Nanobody mutations against a HicB family antitoxin

A leucine ends the target chain, offering a binder both a greasy side chain and backbone atoms for hydrogen bonding. The target is a type II toxin-antitoxin system HicB family antitoxin from unclassified Planctomycetaceae, possibly one domain of it. All structures and binding effects here come from computation, not experiment.

Target: MTNLSAKNGSEEFKPLPQAAAESPVFSLNVHVCRTGEGVEAQAANLPGFSCCAADERTALQKLLAAVKNHVAGCLARGEVIEWIDPPKEPEDGMQHRVIPFHL

Starting nanobody: QVQLQESGGGLVQAGGSLRLSCAASGNIFSLLVMGWYRQAPGKEREFVAAITWGGTTYYADSVKGRFTISRDNAKNTVYLQMNSLKPEDTAVYYCASLIRPYWGQGTQVTVSS

Predicted starting complex, target first:
Amino acid sequence: MTNLSAKNGSEEFKPLPQAAAESPVFSLNVHVCRTGEGVEAQAANLPGFSCCAADERTALQKLLAAVKNHVAGCLARGEVIEWIDPPKEPEDGMQHRVIPFHL
Amino acid sequence: QVQLQESGGGLVQAGGSLRLSCAASGNIFSLLVMGWYRQAPGKEREFVAAITWGGTTYYADSVKGRFTISRDNAKNTVYLQMNSLKPEDTAVYYCASLIRPYWGQGTQVTVSS
Repeated sequence: MTNLSAKNGSEEFKPLPQAAAESPVFSLNVHVCRTGEGVEAQAANLPGFSCCAADERTALQKLLAAVKNHVAGCLARGEVIEWIDPPKEPEDGMQHRVIPFHL
Repeated sequence: QVQLQESGGGLVQAGGSLRLSCAASGNIFSLLVMGWYRQAPGKEREFVAAITWGGTTYYADSVKGRFTISRDNAKNTVYLQMNSLKPEDTAVYYCASLIRPYWGQGTQVTVSS
């Protein structure tokens, strides 16, 4: 968690200046790597989400759909979203992607 | 890091209406999904309603059609309009953030028959 700017309890926390330029989004952090026959994508800030596909675009689309379905299910049941903060660091050979989606 | 203050609770007769407010402040990421929960004496806290920053809403079956959650993002305030109140709606109502759980202090709603 990196957005804290003031002592808790003595002053309201205010959004960072860059947040005022756009509507806020949930940012999914993803690690990708090539495998023998395609791309593996895994969420770095939600536990238990990964997928494989023939190319990166397809892997990311599948992963995002699964995450969106999970988030909607959590909210429908009033459950906290179990996100990981800070996101996991990529293992060697993995690249990092950020996929925003609106809530 | 997130502060939540509920208001608007009170005593109301069955069939009546009440509007709760939750003034929120803090990290905007934590405010992306807000909700209401309630706890009656001797019972576990239960989910009532949730709303996303974009306005998508979710309701517990027990309140669907009677309660409406809304938010004013410019004021960082979340509302719960409660209509057709029943004695079984009597509870302490809590405002909460759902991305990173923070809770308000609660406001008492008492519905008399």

Numbering runs sequentially along each chain, not by an antibody scheme. Each variant is built on and compared with the reference, the best design so far.

Y58D changes a CDR2 tyrosine that rests on L75 and A76 of a target helix. It is predicted to diminish binding sharply, and no reliable complex emerges. A short, charged aspartate is probably a poor cover for this nonpolar patch.

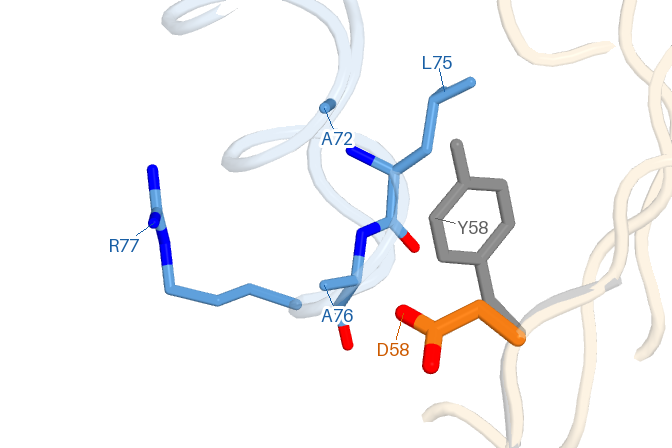
Y58D overlaid on the reference pose near target L75 and A76, with the old side chain gray, the new one orange and target residues blue. In every panel, a dashed line is a polar contact in that particular model; the text goes by what most predictions agree on, which may be fewer bonds.

V33I enlarges a CDR1 valine that touches target L75. The variant underperforms in silico. Isoleucine also reaches target L103, but binder G54 loses its backbone hydrogen bond to that residue, and binder L98 leaves target G78. The extra carbon may displace neighboring contacts.

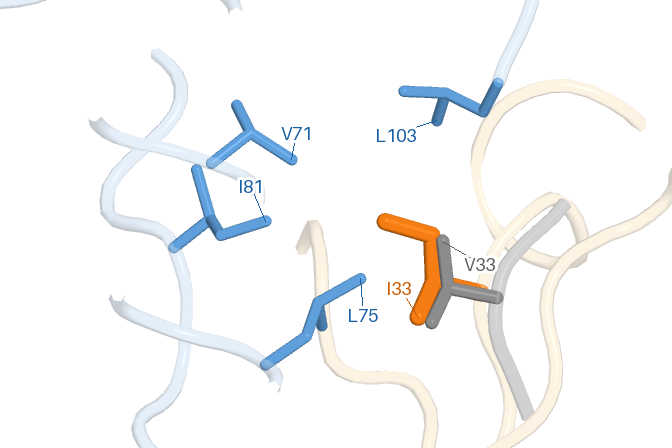
V33I with target V71, L75, I81 and L103.

G54R replaces a CDR2 glycine whose backbone hydrogen-bonds to that of target L103. This is predicted to boost binding, and the variant becomes the reference. Arginine keeps the bond and lies against target H102 and L103. The gain plausibly comes from its long side chain covering the end of the target chain, since no salt bridge appears.

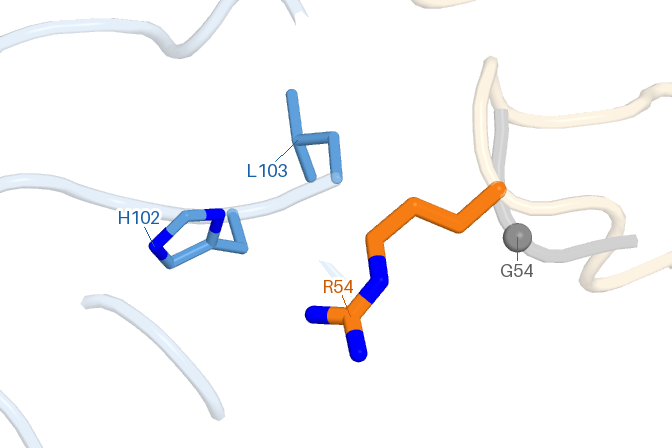
G54R with target H102 and L103.

R100L removes a CDR3 arginine that forms a salt bridge with target D85. It comes out behind in the prediction. Leucine finds no stable partner, and binder L98 loses target G78, although binder F29 gains target F26. Losing the charge pair is the likely cost.

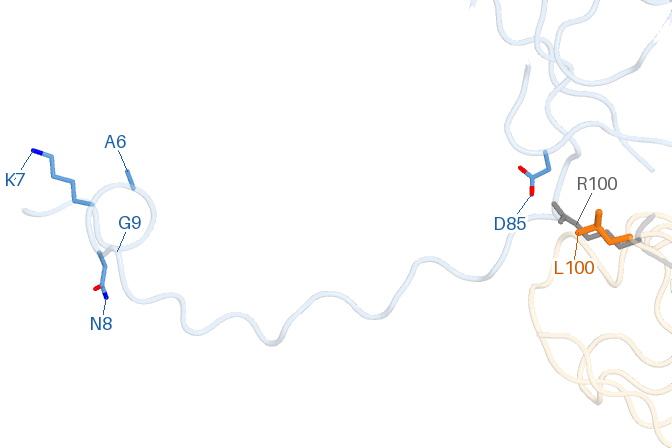
R100L with target D85 and the stretch from A6 to G9.

V33I is tried with R54 in place, again changing the valine against target L75. The mutation is computed to be unfavorable. Isoleucine adds target L103 and binder F29 meets target F26, but binder T52 loses target L103 and binder L98 loses target G78. Again, the larger residue seems to gain contact at its neighbors' expense.

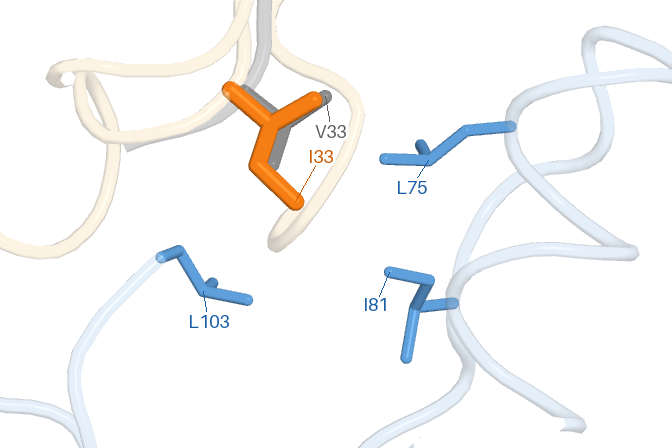
V33I with target L75, I81 and L103.

F29I swaps a CDR1 phenylalanine that, in the reference, leans on target V25. The variant outperforms in silico and is carried forward. Isoleucine sits against target F26 instead, where a compact hydrophobic group may fit better. Binder L98 loses both its contact with target G78 and its backbone bond to target I81, so the contacts explain the gain only partly.

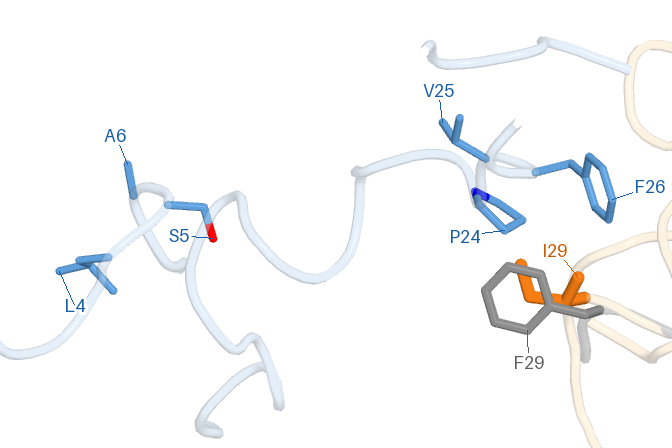
F29I with target P24, V25 and F26.

I99M alters a CDR3 isoleucine in contact with target W83. The prediction puts it ahead, making it the new reference. Methionine touches target F26, W83 and L103, suggesting that a long, flexible chain can span these hydrophobic residues. Next door, binder L98 regains target G78 and the bond to I81 and adds L75, while binder P101 loses target V80.

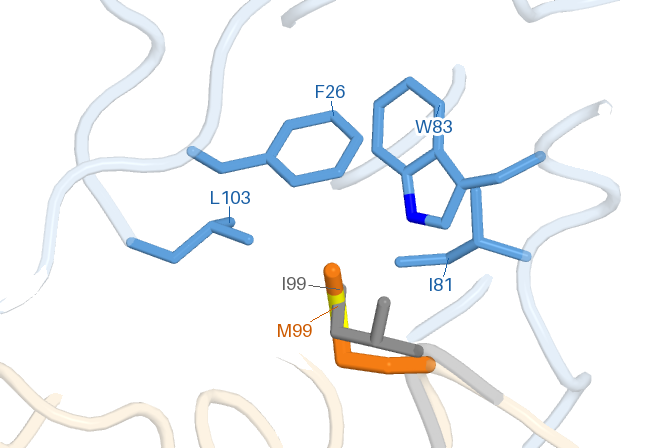
I99M with target F26, I81, W83 and L103.

L98M changes the CDR3 leucine that now touches target L75 and G78 and bonds through its backbone to target I81. It is predicted to diminish binding. Methionine retains all these contacts, so they do not explain the result. Leucine's branched shape may simply fit better.

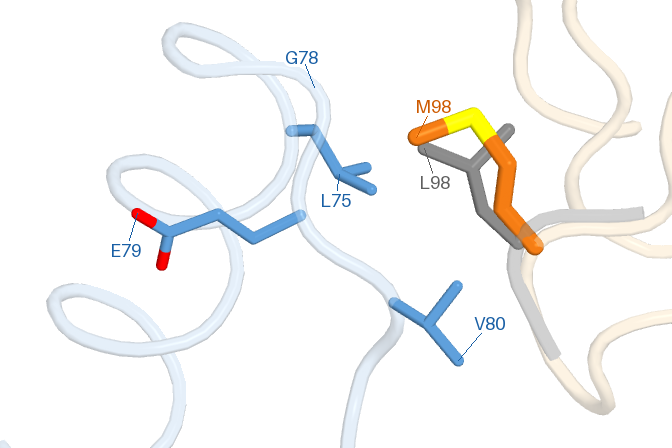
L98M with target L75, G78, E79 and V80, the reference overlaid on the new pose.

Y58L puts leucine in place of the binder tyrosine covering target L75 and A76. The variant falls far behind in the prediction, with no dependable binding pose. Nonpolar character alone appears insufficient, and the ring's breadth or its hydroxyl may matter.

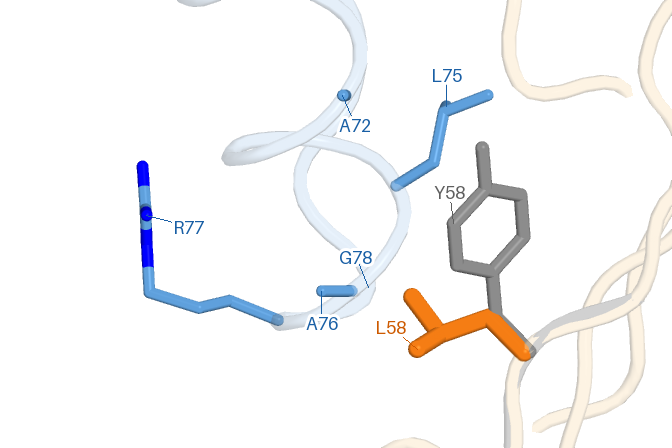
Y58L overlaid on the reference pose near target L75, A76 and R77.

R100D reverses the charge of the binder arginine paired with target D85. This is computed to be strongly unfavorable, and the model cannot place the nanobody with confidence. An attraction has presumably become a repulsion between carboxylates.

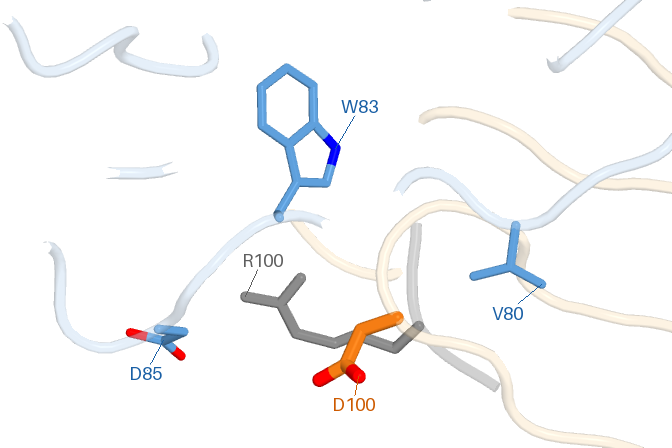
R100D overlaid on the reference pose near target V80, W83 and D85.

V33I returns in a reference where the valine already touches both target L75 and L103. It underperforms in silico. Isoleucine has the same partners, while binder T52 loses target L103. Valine seems to fill the available space already.

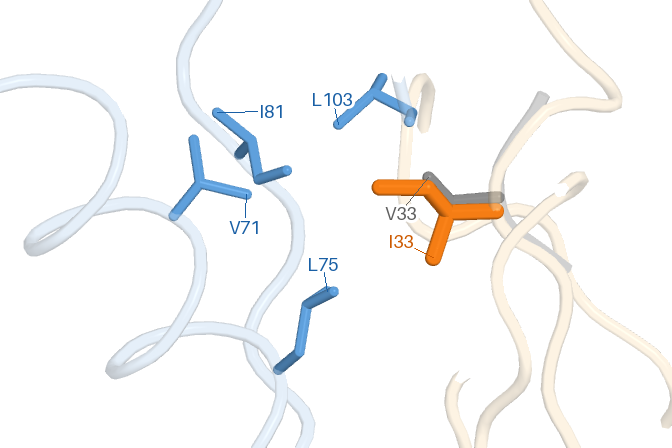
V33I with target V71, L75, I81 and L103.

L98Y places an aromatic ring where the binder leucine meets target L75, G78 and the I81 backbone. The mutation is computed to be unfavorable. Tyrosine keeps these contacts and adds target E79, but framework Y37 of the binder no longer rests on target G78. The ring may crowd this turn of the target.

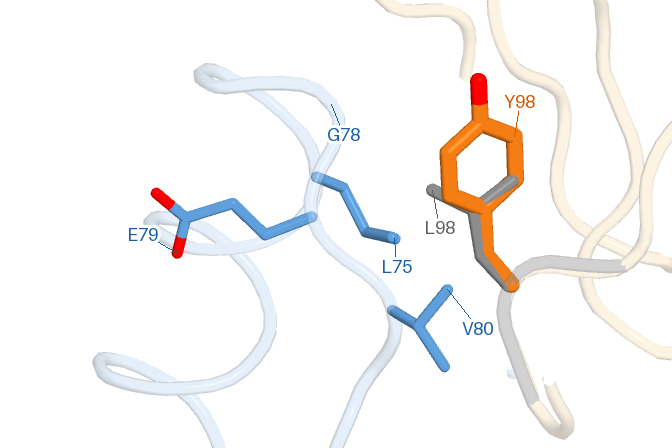
L98Y with target L75, G78, E79 and V80, the reference overlaid on the new pose.

V33N makes a polar residue of the binder valine against target L75 and L103. Predicted binding is greatly diminished, and no trustworthy complex forms. An amide between leucines would probably give up water without finding hydrogen-bond partners.

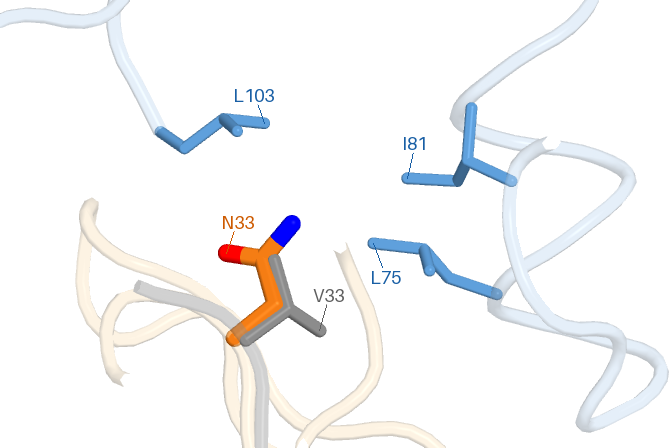
V33N overlaid on the reference pose near target L75, I81 and L103.

L98P substitutes proline for the binder leucine that contacts target L75 and G78 and bonds to I81. The variant underperforms badly in silico. Proline only grazes target E79, V80 and I81, and binder V33 loses target L103, though binder P101 regains target V80. Lacking a backbone NH and restricting the loop's shape, proline likely disrupts the backbone pairing.

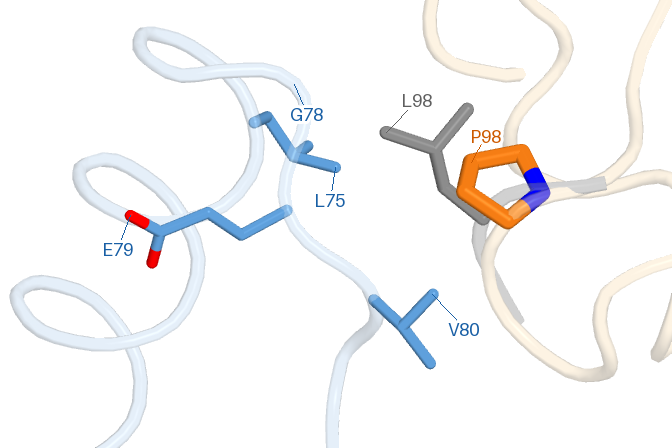
L98P with target L75, G78, E79 and V80.

Y58M offers a flexible chain instead of the binder tyrosine on target L75 and A76. It is predicted to diminish binding severely, leaving the pose uncertain. Together with aspartate and leucine, this suggests that the patch favors a broad ring, although no other aromatic is tested.

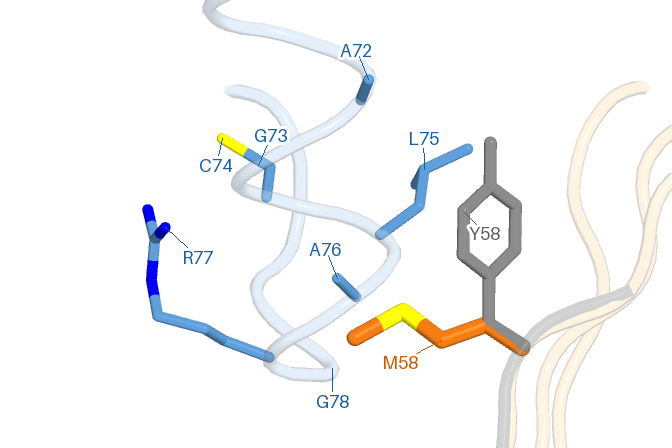
Y58M overlaid on the reference pose near target A72, L75, A76 and R77.

R100L, now alongside I29 and M99, again removes the binder's salt bridge to target D85. It comes out far behind in the prediction. Leucine merely brushes target V80, which apparently cannot replace the charge pair. The contacts do not show why the penalty is larger in this background.

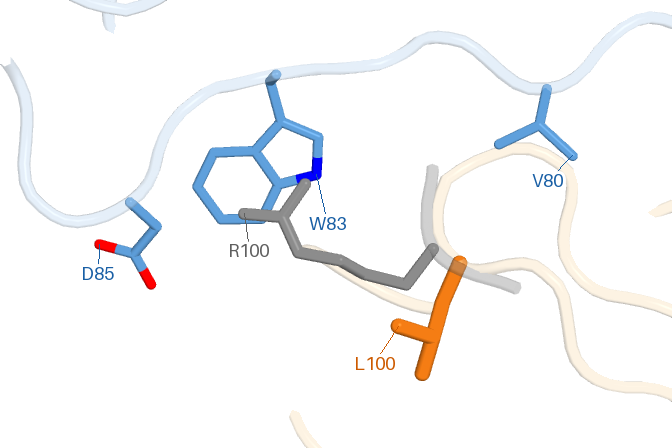
R100L with target V80, W83 and D85.

The best design combines G54R, F29I and I99M. It comes out far ahead of the starting nanobody in the prediction, with a confidently modelled interface.

Final nanobody: QVQLQESGGGLVQAGGSLRLSCAASGNIISLLVMGWYRQAPGKEREFVAAITWRGTTYYADSVKGRFTISRDNAKNTVYLQMNSLKPEDTAVYYCASLMRPYWGQGTQVTVSS

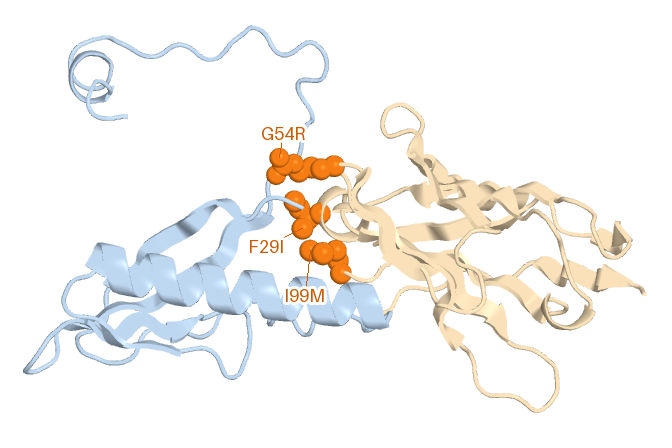
The final complex, with the target pale blue, the binder pale orange and the side chains of I29, R54 and M99 as orange spheres.

For this target, the predictions favor closely fitted hydrophobic contacts supported by backbone hydrogen bonds and a salt bridge. On the binder, that means tyrosine at 58 over target L75 and A76, a small valine at 33 against target L75 and L103, and leucine at 98 with its backbone paired to target I81. Isoleucine at 29 suits target F26, and a flexible methionine at 99 spans target F26, W83 and L103. Arginine is favored at 54, along target H102 and L103, and at 100, opposite target D85. Binder I28, L32, T52 and W53 also contact the patch around target P24 and L103, and framework Y37 and F47 meet target G78, but these positions are untested.

The predictions argue against replacing the ring at binder position 58 with an aliphatic or acidic side chain, adding bulk or polarity at 33, using methionine, tyrosine or proline at 98, and removing or reversing the positive charge at 100. An added contact is not enough in itself, particularly when a neighbor loses one in exchange.